The binder, an antibody Fv, covers a surface of strands and adjoining loops on a PilZ domain-containing protein from Lysobacter. All structures and effects here are computed, by comparing modelled interfaces, and none is measured.

Target sequence: MHRFEESGEFEPEFQHLVVSNSAMFVMRFVIQRLVCDRLISQTNSLGRLSIGRSRSIDLATLRFHGQPLQKGDRVRLRVGAVGGVRRNGPSVAFVPFGGAAHFDVAGMTTRFSINRTTPDGSLLR

Starting binder: VH: QVQLQESGPGLVKPSETLSLTCTVSGYSITGEYSWNWIRQPFGKGLEWMGYIDYDGYTNFNPSLKNRVTISRDTSKNQFSLKLSSVTAADTAVYYCARAEDAFTFDYWGQGTTVTVSS VL: DIQMTQSPSSLSASVGDRVTITCRASQDIDNLLNWYQQKPGKAPKLLIYYASNLESGVPSRFSGSGSGTDYTFTISSLQPEDIATYFCQQLYDDVATFGGGTKLEIK

In silico complex, binder last:
């Protein structure tokens, strides 16, 4: 996309989500697909991620109510804690053959956050 | 193709334990879904009781005050409900159900009526 | 605890009428709301998931809308086979909570 290259005027797109668990609980999570900021579909549970662990998720392999993502589809993590709360992370756009967006989950079962980070763990805004 | 069928006694005495089994065909209970028990007292609304997830994780409705246990037998592709210390208030139709996303109940059993009576 | 208030509790309408049923959640549930149809003597059947998505095989006369705390289920042209009780259900937290149901009858 020639119009997207120089200034960051257009949001970068990703194929992979890398999720790190810095929280005080074992997390469970799904990935949600949005259209115009509205939830349209999501994956089944992607299982557990233990305290201190990270996982790389290839968005191109996922199905959202049976359907694969298309370029430009927006996705976000939704993370849950047992006996606690659920939270949505910031959204990113999908592209096939793309790089990775990094996220860190931090806090406690009743109050935690999901933040975009650089690959080395620094927060992004 | 996916089918769920409840089985168990239709009559249970007060203070005893209600025990039901759901037999699943057409899909393995170790797949990606949650496996749920939902009940409906006659002429009333639906109450979710709990689930066992595909990986064995369980979650229960806090309103049932620790009376609920859900277990599975993966070799028979079955999951089971136990509800302890029953009273007449536990008389209901009991459904087993599969859910996408923990709580999107896309396949249901026929339901089985359980009456709690002396 | 998320409370689901569904209204009306019952209604009667003629074939061809537009029917509207509402659910209100006690907090924002971010479109995590499903609608079910339960015909007499039968288990519930999923019609709509995530507020507005039609389940496969469900007739297009059924639709859902809403956001935040307020959700609406609509039958655009009521058919005789639509006699049922309809339930909303939230899936925002770790507890599935159903609305009280709406019994729909045909005149």
């Amino acid at each position: 996309m020639h119009r997207f290259e120089e200034s960051g005027e257009f949001e970068p797109e990703f194929q992979h989500l890398v999720v790190s668990n810095s929280a005080m609980f074992v997390m469970r999570f799904v990935i949600q697909r949005l259209v115009c900021d509205r939830l349209i579909s999501q994956t089944n549970s992607l299982g557990r991620l233990s305290i201190g662990r990270s996982r790389s998720i290839d968005l191109a392999t996922l199905r959202f109510h049976g359907q694969p993502l298309q370029k430009g589809d927006r996705v976000r993590l939704r993370v849950g804690a047992v006996g606690g709360v659920r939270r949505n992370g910031p959204s990113v756009a999908f592209v096939p053959f793309g790089g990775a967006a990094h996220f860190d989950v931090a806090g406690m079962t009743t109050r935690f956050s999901i933040n975009r980070t650089t690959p080395d763990g620094s927060l992004l805004r | 193709q996916v089918q769920l069928q409840e089985s168990g006694p239709g009559l249970v005495k007060p203070s005893e334990t209600l025990s039901l089994t759901c037999t699943v065909s057409g899909y393995s209970i170790t797949g990606e879904y949650s496996w749920n028990w939902i009940r409906q007292p006659f002429g009333k609304g639906l109450e979710w009781m709990g689930y066992i997830d595909y990986d064995g994780y369980t979650n229960f409705n806090p309103s049932l005050k620790n009376r609920v246990t859900i277990s599975r037998d993966t070799s028979k592709n079955q999951f089971s409900l136990k509800l302890s210390s029953v009273t007449a208030a536990d008389t209901a139709v009991y459904y087993c159900a599969r859910a996408e996303d923990a709580f999107t109940f896309d396949y249901w059993g026929q339901g089985t009526t359980v009456t709690v009576s002396s | 605890d998320i409370q689901m208030t569904q209204s009306p509790s019952s209604l009667s309408a003629s074939v061809g009428d537009r029917v509207t049923i509402t659910c209100r959640a006690s907090q924002d549930i971010d479109n995590l709301l499903n609608w079910y149809q339960q015909k007499p003597g039968k288990a519930p059947k999923l019609l709509i998931y995530y507020a507005s998505n039609l389940e496969s095989g469900v007739p297009s006369r059924f639709s859902g809308s809403g956001s935040g705390t307020d959700y609406t289920f609509t039958i655009s042209s009521l058919q005789p086979e639509d006699i049922a009780t309809y339930f909303c259900q939230q899936l925002y937290d770790d507890v599935a909570t159903f609305g009280g149901g709406t019994k729909l009858e045909i005149k």

The prefixes H: and L: mark the binder's heavy and light chains, and unprefixed residues belong to the target. Numbering runs sequentially along each chain. Each mutant is compared with the parent sequence, the best design up to that point.

## Mutant 1: L:D94N

If L:D94N were adopted, would it be worth keeping for binding?

Prediction: No, binding declines. In CDR-L3, L:D94 forms a salt bridge with R86. Asparagine is similar in size but neutral and makes only a hydrogen bond, so the charge seems to matter.

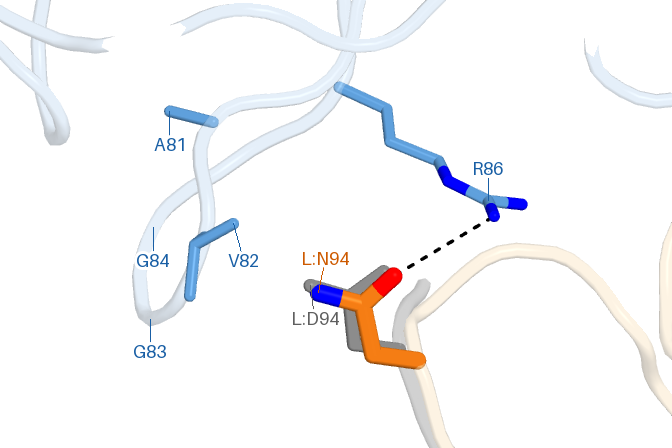
L:D94N near A81, V82, G83, G84 and R86, with the old side chain gray, the new one orange and target residues blue. These views use one predicted model apiece and draw its polar contacts as dashes; a bond that most other predictions lack is treated as absent in the text.

## Mutant 2: H:E32D

After H:E32D, how well does this binder bind?

Prediction: Probably about as well as before. Either acid at this CDR-H1 position hydrogen-bonds to N44 and rests against it, so the shorter one appears to reach far enough. The parent sequence stays.

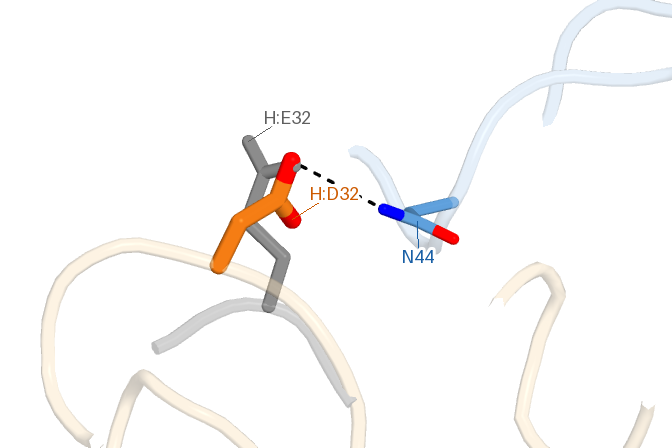
H:E32D beside N44.

## Mutant 3: L:D94T

What does L:D94T do to affinity for the target?

Prediction: It lowers it sharply. Threonine cannot replace the salt bridge to R86, and its branched shape may suit the loop less well than asparagine. The mutant has no reliably modelled placement on the target, so its contacts are unknown.

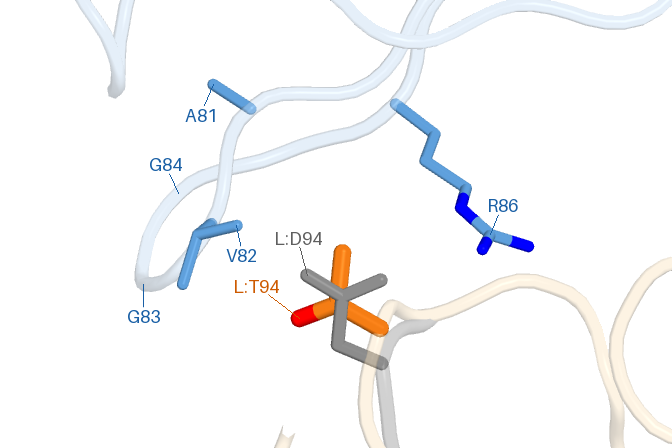
L:D94T near A81, V82, G83, G84 and R86.

## Mutant 4: H:D55N

Would H:D55N be worth keeping for binding?

Prediction: No, binding weakens. In CDR-H2, H:D55 forms salt bridges with both R28 and R48, whereas asparagine only grazes G47. H:Y57 also leaves R28 and V82, and the L:G66 backbone loses its hydrogen bond to R38. The acid probably helps hold neighboring contacts in place.

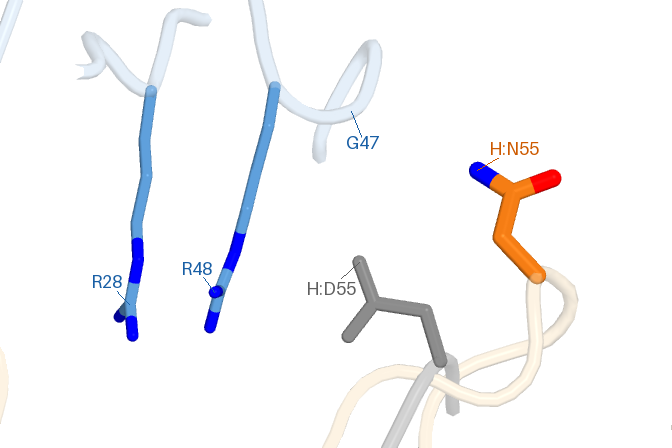
H:D55N with R28, G47 and R48.

## Mutant 5: L:N31Y

How well does the binder bind with L:N31Y?

Prediction: Probably about as well as before. In CDR-L1, asparagine hardly reaches R38 and L39, while tyrosine lies against both. R38 also trades its hydrogen bond with the L:G66 backbone for one with L:S52. The added contact brings no clear gain, and the parent sequence stays.

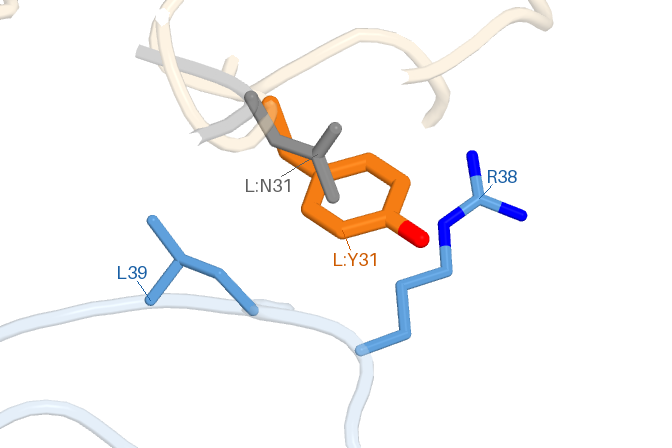
L:N31Y beside R38 and L39.

## Mutant 6: L:Y49H

What does L:Y49H do to affinity?

Prediction: It lowers it. The framework residue L:Y49 rests against the target's H65. Histidine keeps that contact and adds a hydrogen bond, but L:E55 loses its own bond to H65. The new polar ring may be displacing a better partner.

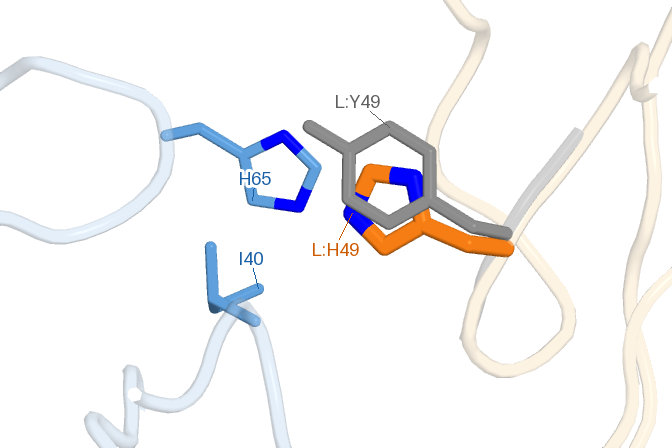
L:Y49H with I40 and H65.

## Mutant 7: L:N53F

If L:N53F were adopted, would it help binding?

Prediction: No, binding declines. In CDR-L2, L:N53 hydrogen-bonds to the I40 backbone, while phenylalanine can only press against I40. H:E32 and H:Y33 lose N44, although the H:A102 backbone gains a hydrogen bond to it and L:Y50 gains one to the Q42 backbone. Nonpolar contact seems a poor substitute for the asparagine's bond.

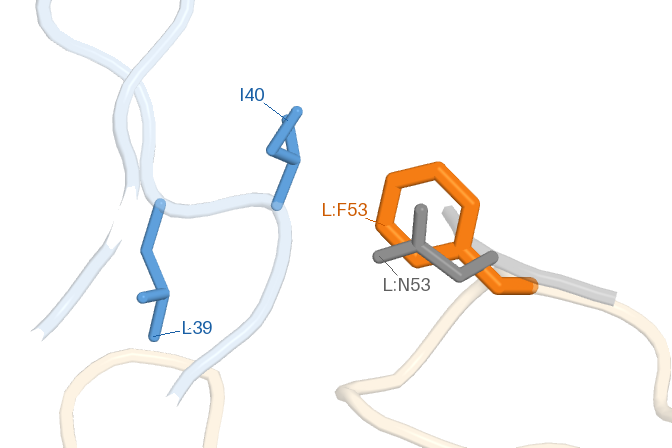
L:N53F beside L39 and I40.

## Mutant 8: L:L91H

After L:L91H, how well does this binder bind?

Prediction: Probably better than before. Neither side chain at this CDR-L3 position touches the target consistently. L:D30 now lies against L39 and L:D94 against R86, while H:Y33 leaves N44 and L:Y50 leaves Q42. These shifts do not clearly explain the gain, which may come indirectly through loop shape. This mutant becomes the parent sequence.

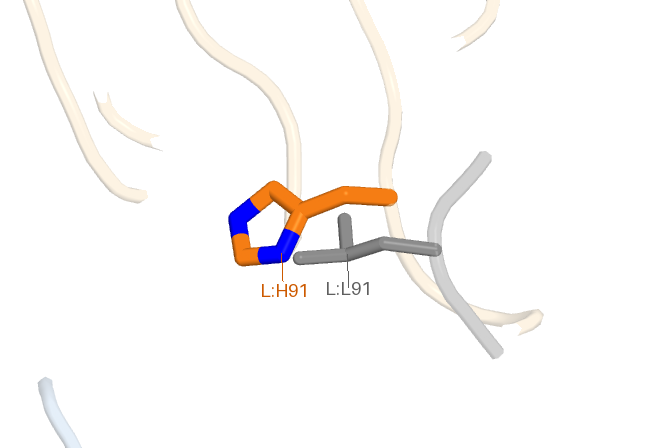
L:L91H, with no target residue close enough to be drawn.

## Mutant 9: L:N31Y

With L:H91 in place, what does L:N31Y do to affinity?

Prediction: It raises it. Tyrosine again turns a glancing touch into close contact with R38 and L39. L:Y50 regains Q42, while the L:G66 backbone loses its bond to R38. The same substitution made little difference in mutant 5, so its value appears to depend on the surrounding sequence. The parent sequence now carries L:L91H + L:N31Y.

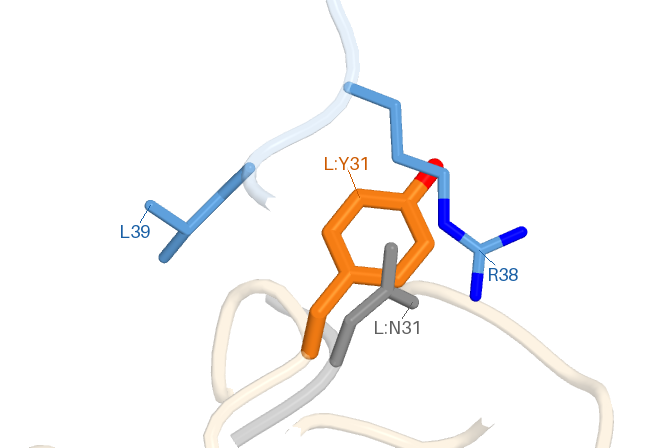
L:N31Y with R38 and L39.

## Mutant 10: L:Y92N

Would L:Y92N be worth keeping for binding?

Prediction: Not especially; binding barely changes. This CDR-L3 position keeps its backbone hydrogen bond to R78. Asparagine replaces the ring's contact with R78 by another hydrogen bond, apparently an even trade. L:Y92 stays.

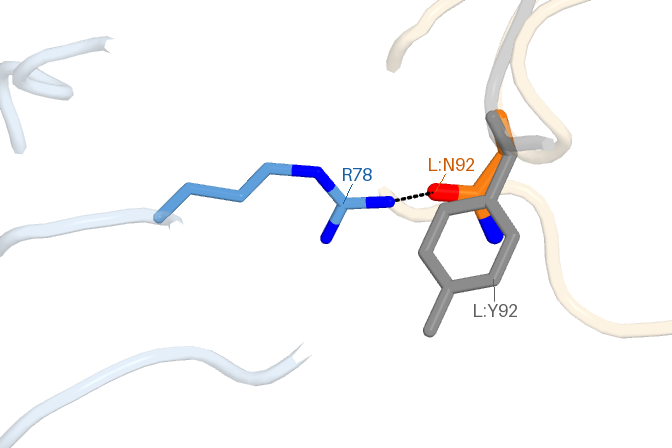
L:Y92N beside R78.

## Mutant 11: L:Y49F

How well does the binder bind after L:Y49F?

Prediction: Probably about as well as before. Phenylalanine rests against H65 as tyrosine does, suggesting that the hydroxyl contributes little. The parent sequence is unchanged.

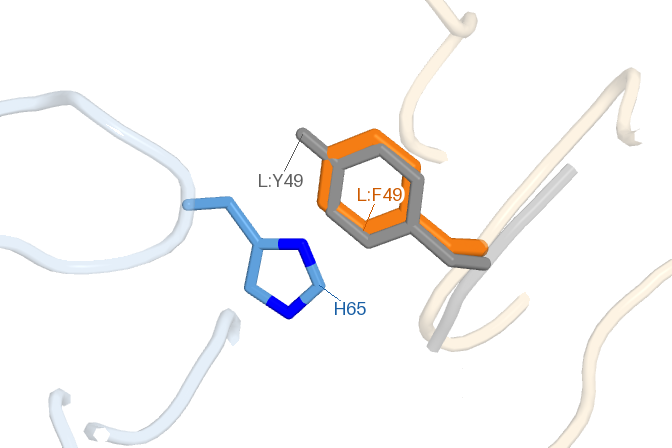
L:Y49F beside H65.

## Mutant 12: L:D30Q

What does L:D30Q do to affinity?

Prediction: It lowers it greatly. In CDR-L1, L:D30 forms a salt bridge with R76. The longer, neutral glutamine hydrogen-bonds to N88 instead, which probably cannot make up for the lost charge pair.

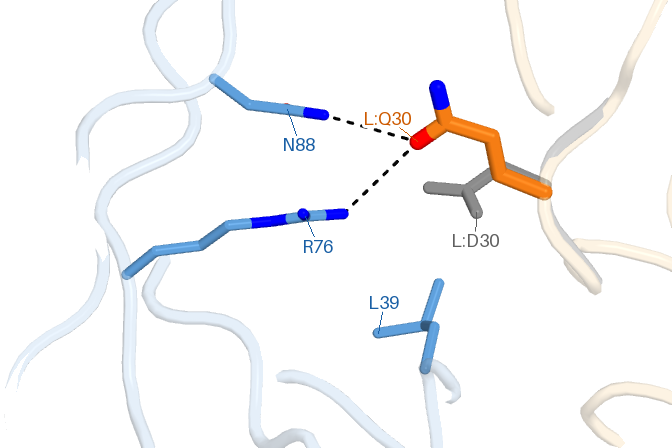
L:D30Q with L39, R76 and N88.

## Mutant 13: L:D94E

If L:D94E were adopted, would it help binding?

Prediction: Not especially; binding hardly changes. Glutamate keeps both the salt bridge and the close contact with R86. Together with the asparagine and threonine mutants, this suggests that charge matters more here than exact length. L:D94 stays.

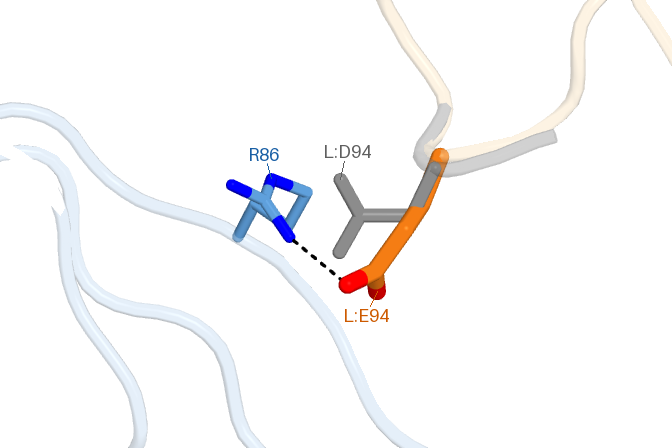
L:D94E beside R86.

## Mutant 14: L:Y31R

After L:Y31R, how well does this binder bind?

Prediction: Probably much less well than before. Tyrosine covers R38 and L39. Arginine still lies against R38 and hydrogen-bonds to the L39 backbone, but it brings a positive charge close to that of R38. Repulsion likely outweighs the new bond.

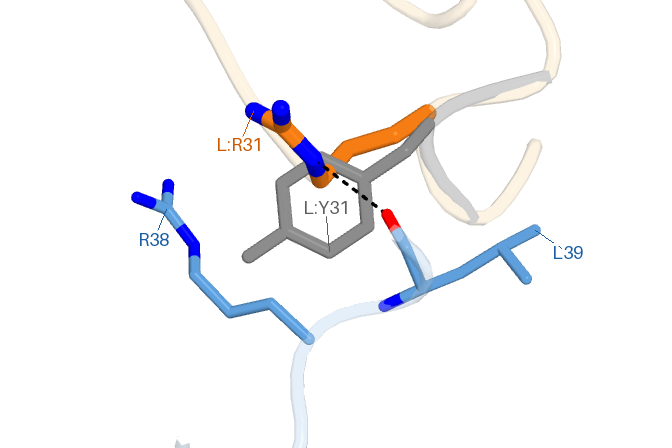
L:Y31R beside R38 and L39.

## Mutant 15: L:Y49L

What does L:Y49L do to affinity?

Prediction: It raises it. Leucine keeps the contact with H65, while H:E100 in CDR-H3 gains a hydrogen bond to H65 and L:Y50 gains one to the Q42 backbone. Unlike the three rings tried here, a compact aliphatic side chain may let its neighbors settle more favorably. L:Y49L joins the parent sequence.

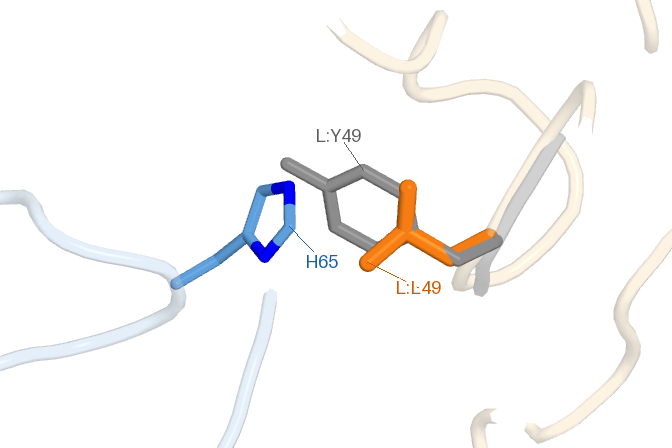
L:Y49L beside H65.

## Mutant 16: L:Y31D

Would L:Y31D be worth keeping for binding?

Prediction: No, binding declines. Aspartate forms a salt bridge with R38 but gives up tyrosine's packing against R38 and L39. Hydrogen bonds are lost from L:S52 to R38, from L:Y50 to Q42 and from the H:E32 backbone to N44. In exchange, H:E32 and H:Y33 rest against N44, and H:D101 bonds to Q42. Covering R38 and L39 seems worth more than pairing with the charge.

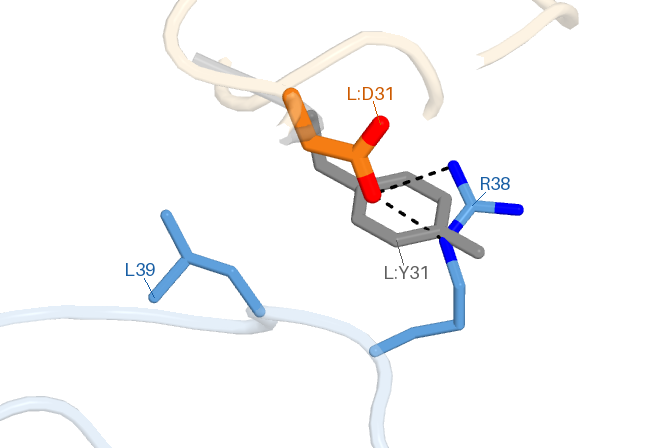
L:Y31D beside R38 and L39.

## What this target wants

The best design carries L:N31Y + L:Y49L + L:L91H. It is predicted to bind far better than the starting binder, with a confidently modelled interface.

Final binder: VH: QVQLQESGPGLVKPSETLSLTCTVSGYSITGEYSWNWIRQPFGKGLEWMGYIDYDGYTNFNPSLKNRVTISRDTSKNQFSLKLSSVTAADTAVYYCARAEDAFTFDYWGQGTTVTVSS VL: DIQMTQSPSSLSASVGDRVTITCRASQDIDYLLNWYQQKPGKAPKLLILYASNLESGVPSRFSGSGSGTDYTFTISSLQPEDIATYFCQQHYDDVATFGGGTKLEIK

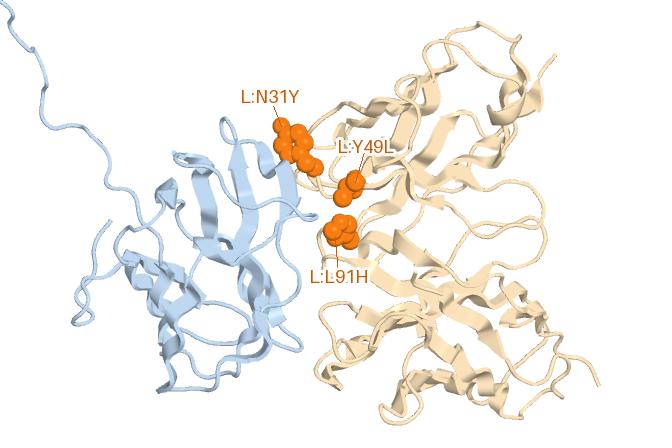
The whole final complex, with the target pale blue, the binder pale orange and the side chains that differ from the start as orange spheres.

The predictions favor acids facing the target's arginines: L:D30 at R76, H:D55 at R28, and aspartate or glutamate at L:94 near R86. Every neutral replacement tried at these positions fares worse, although the final model shows L:D94 against R86 without a salt bridge.

At R38 and L39, they favor the broad, neutral L:Y31, together with the indirectly acting L:H91. Around H65, they favor the compact, nonpolar L:L49, with H:E100 and L:E55 supplying hydrogen bonds. L:N53 suits the I40 backbone, while H:32 and L:92 tolerate the replacements tried. H:D53, H:Y57 and L:Y50 also carry the modelled interface but remain untested.

The predictions argue against histidine at L:49, phenylalanine at L:53 and either charged residue tried at L:31, especially arginine. A new hydrogen bond or salt bridge has to be weighed against the contacts it displaces.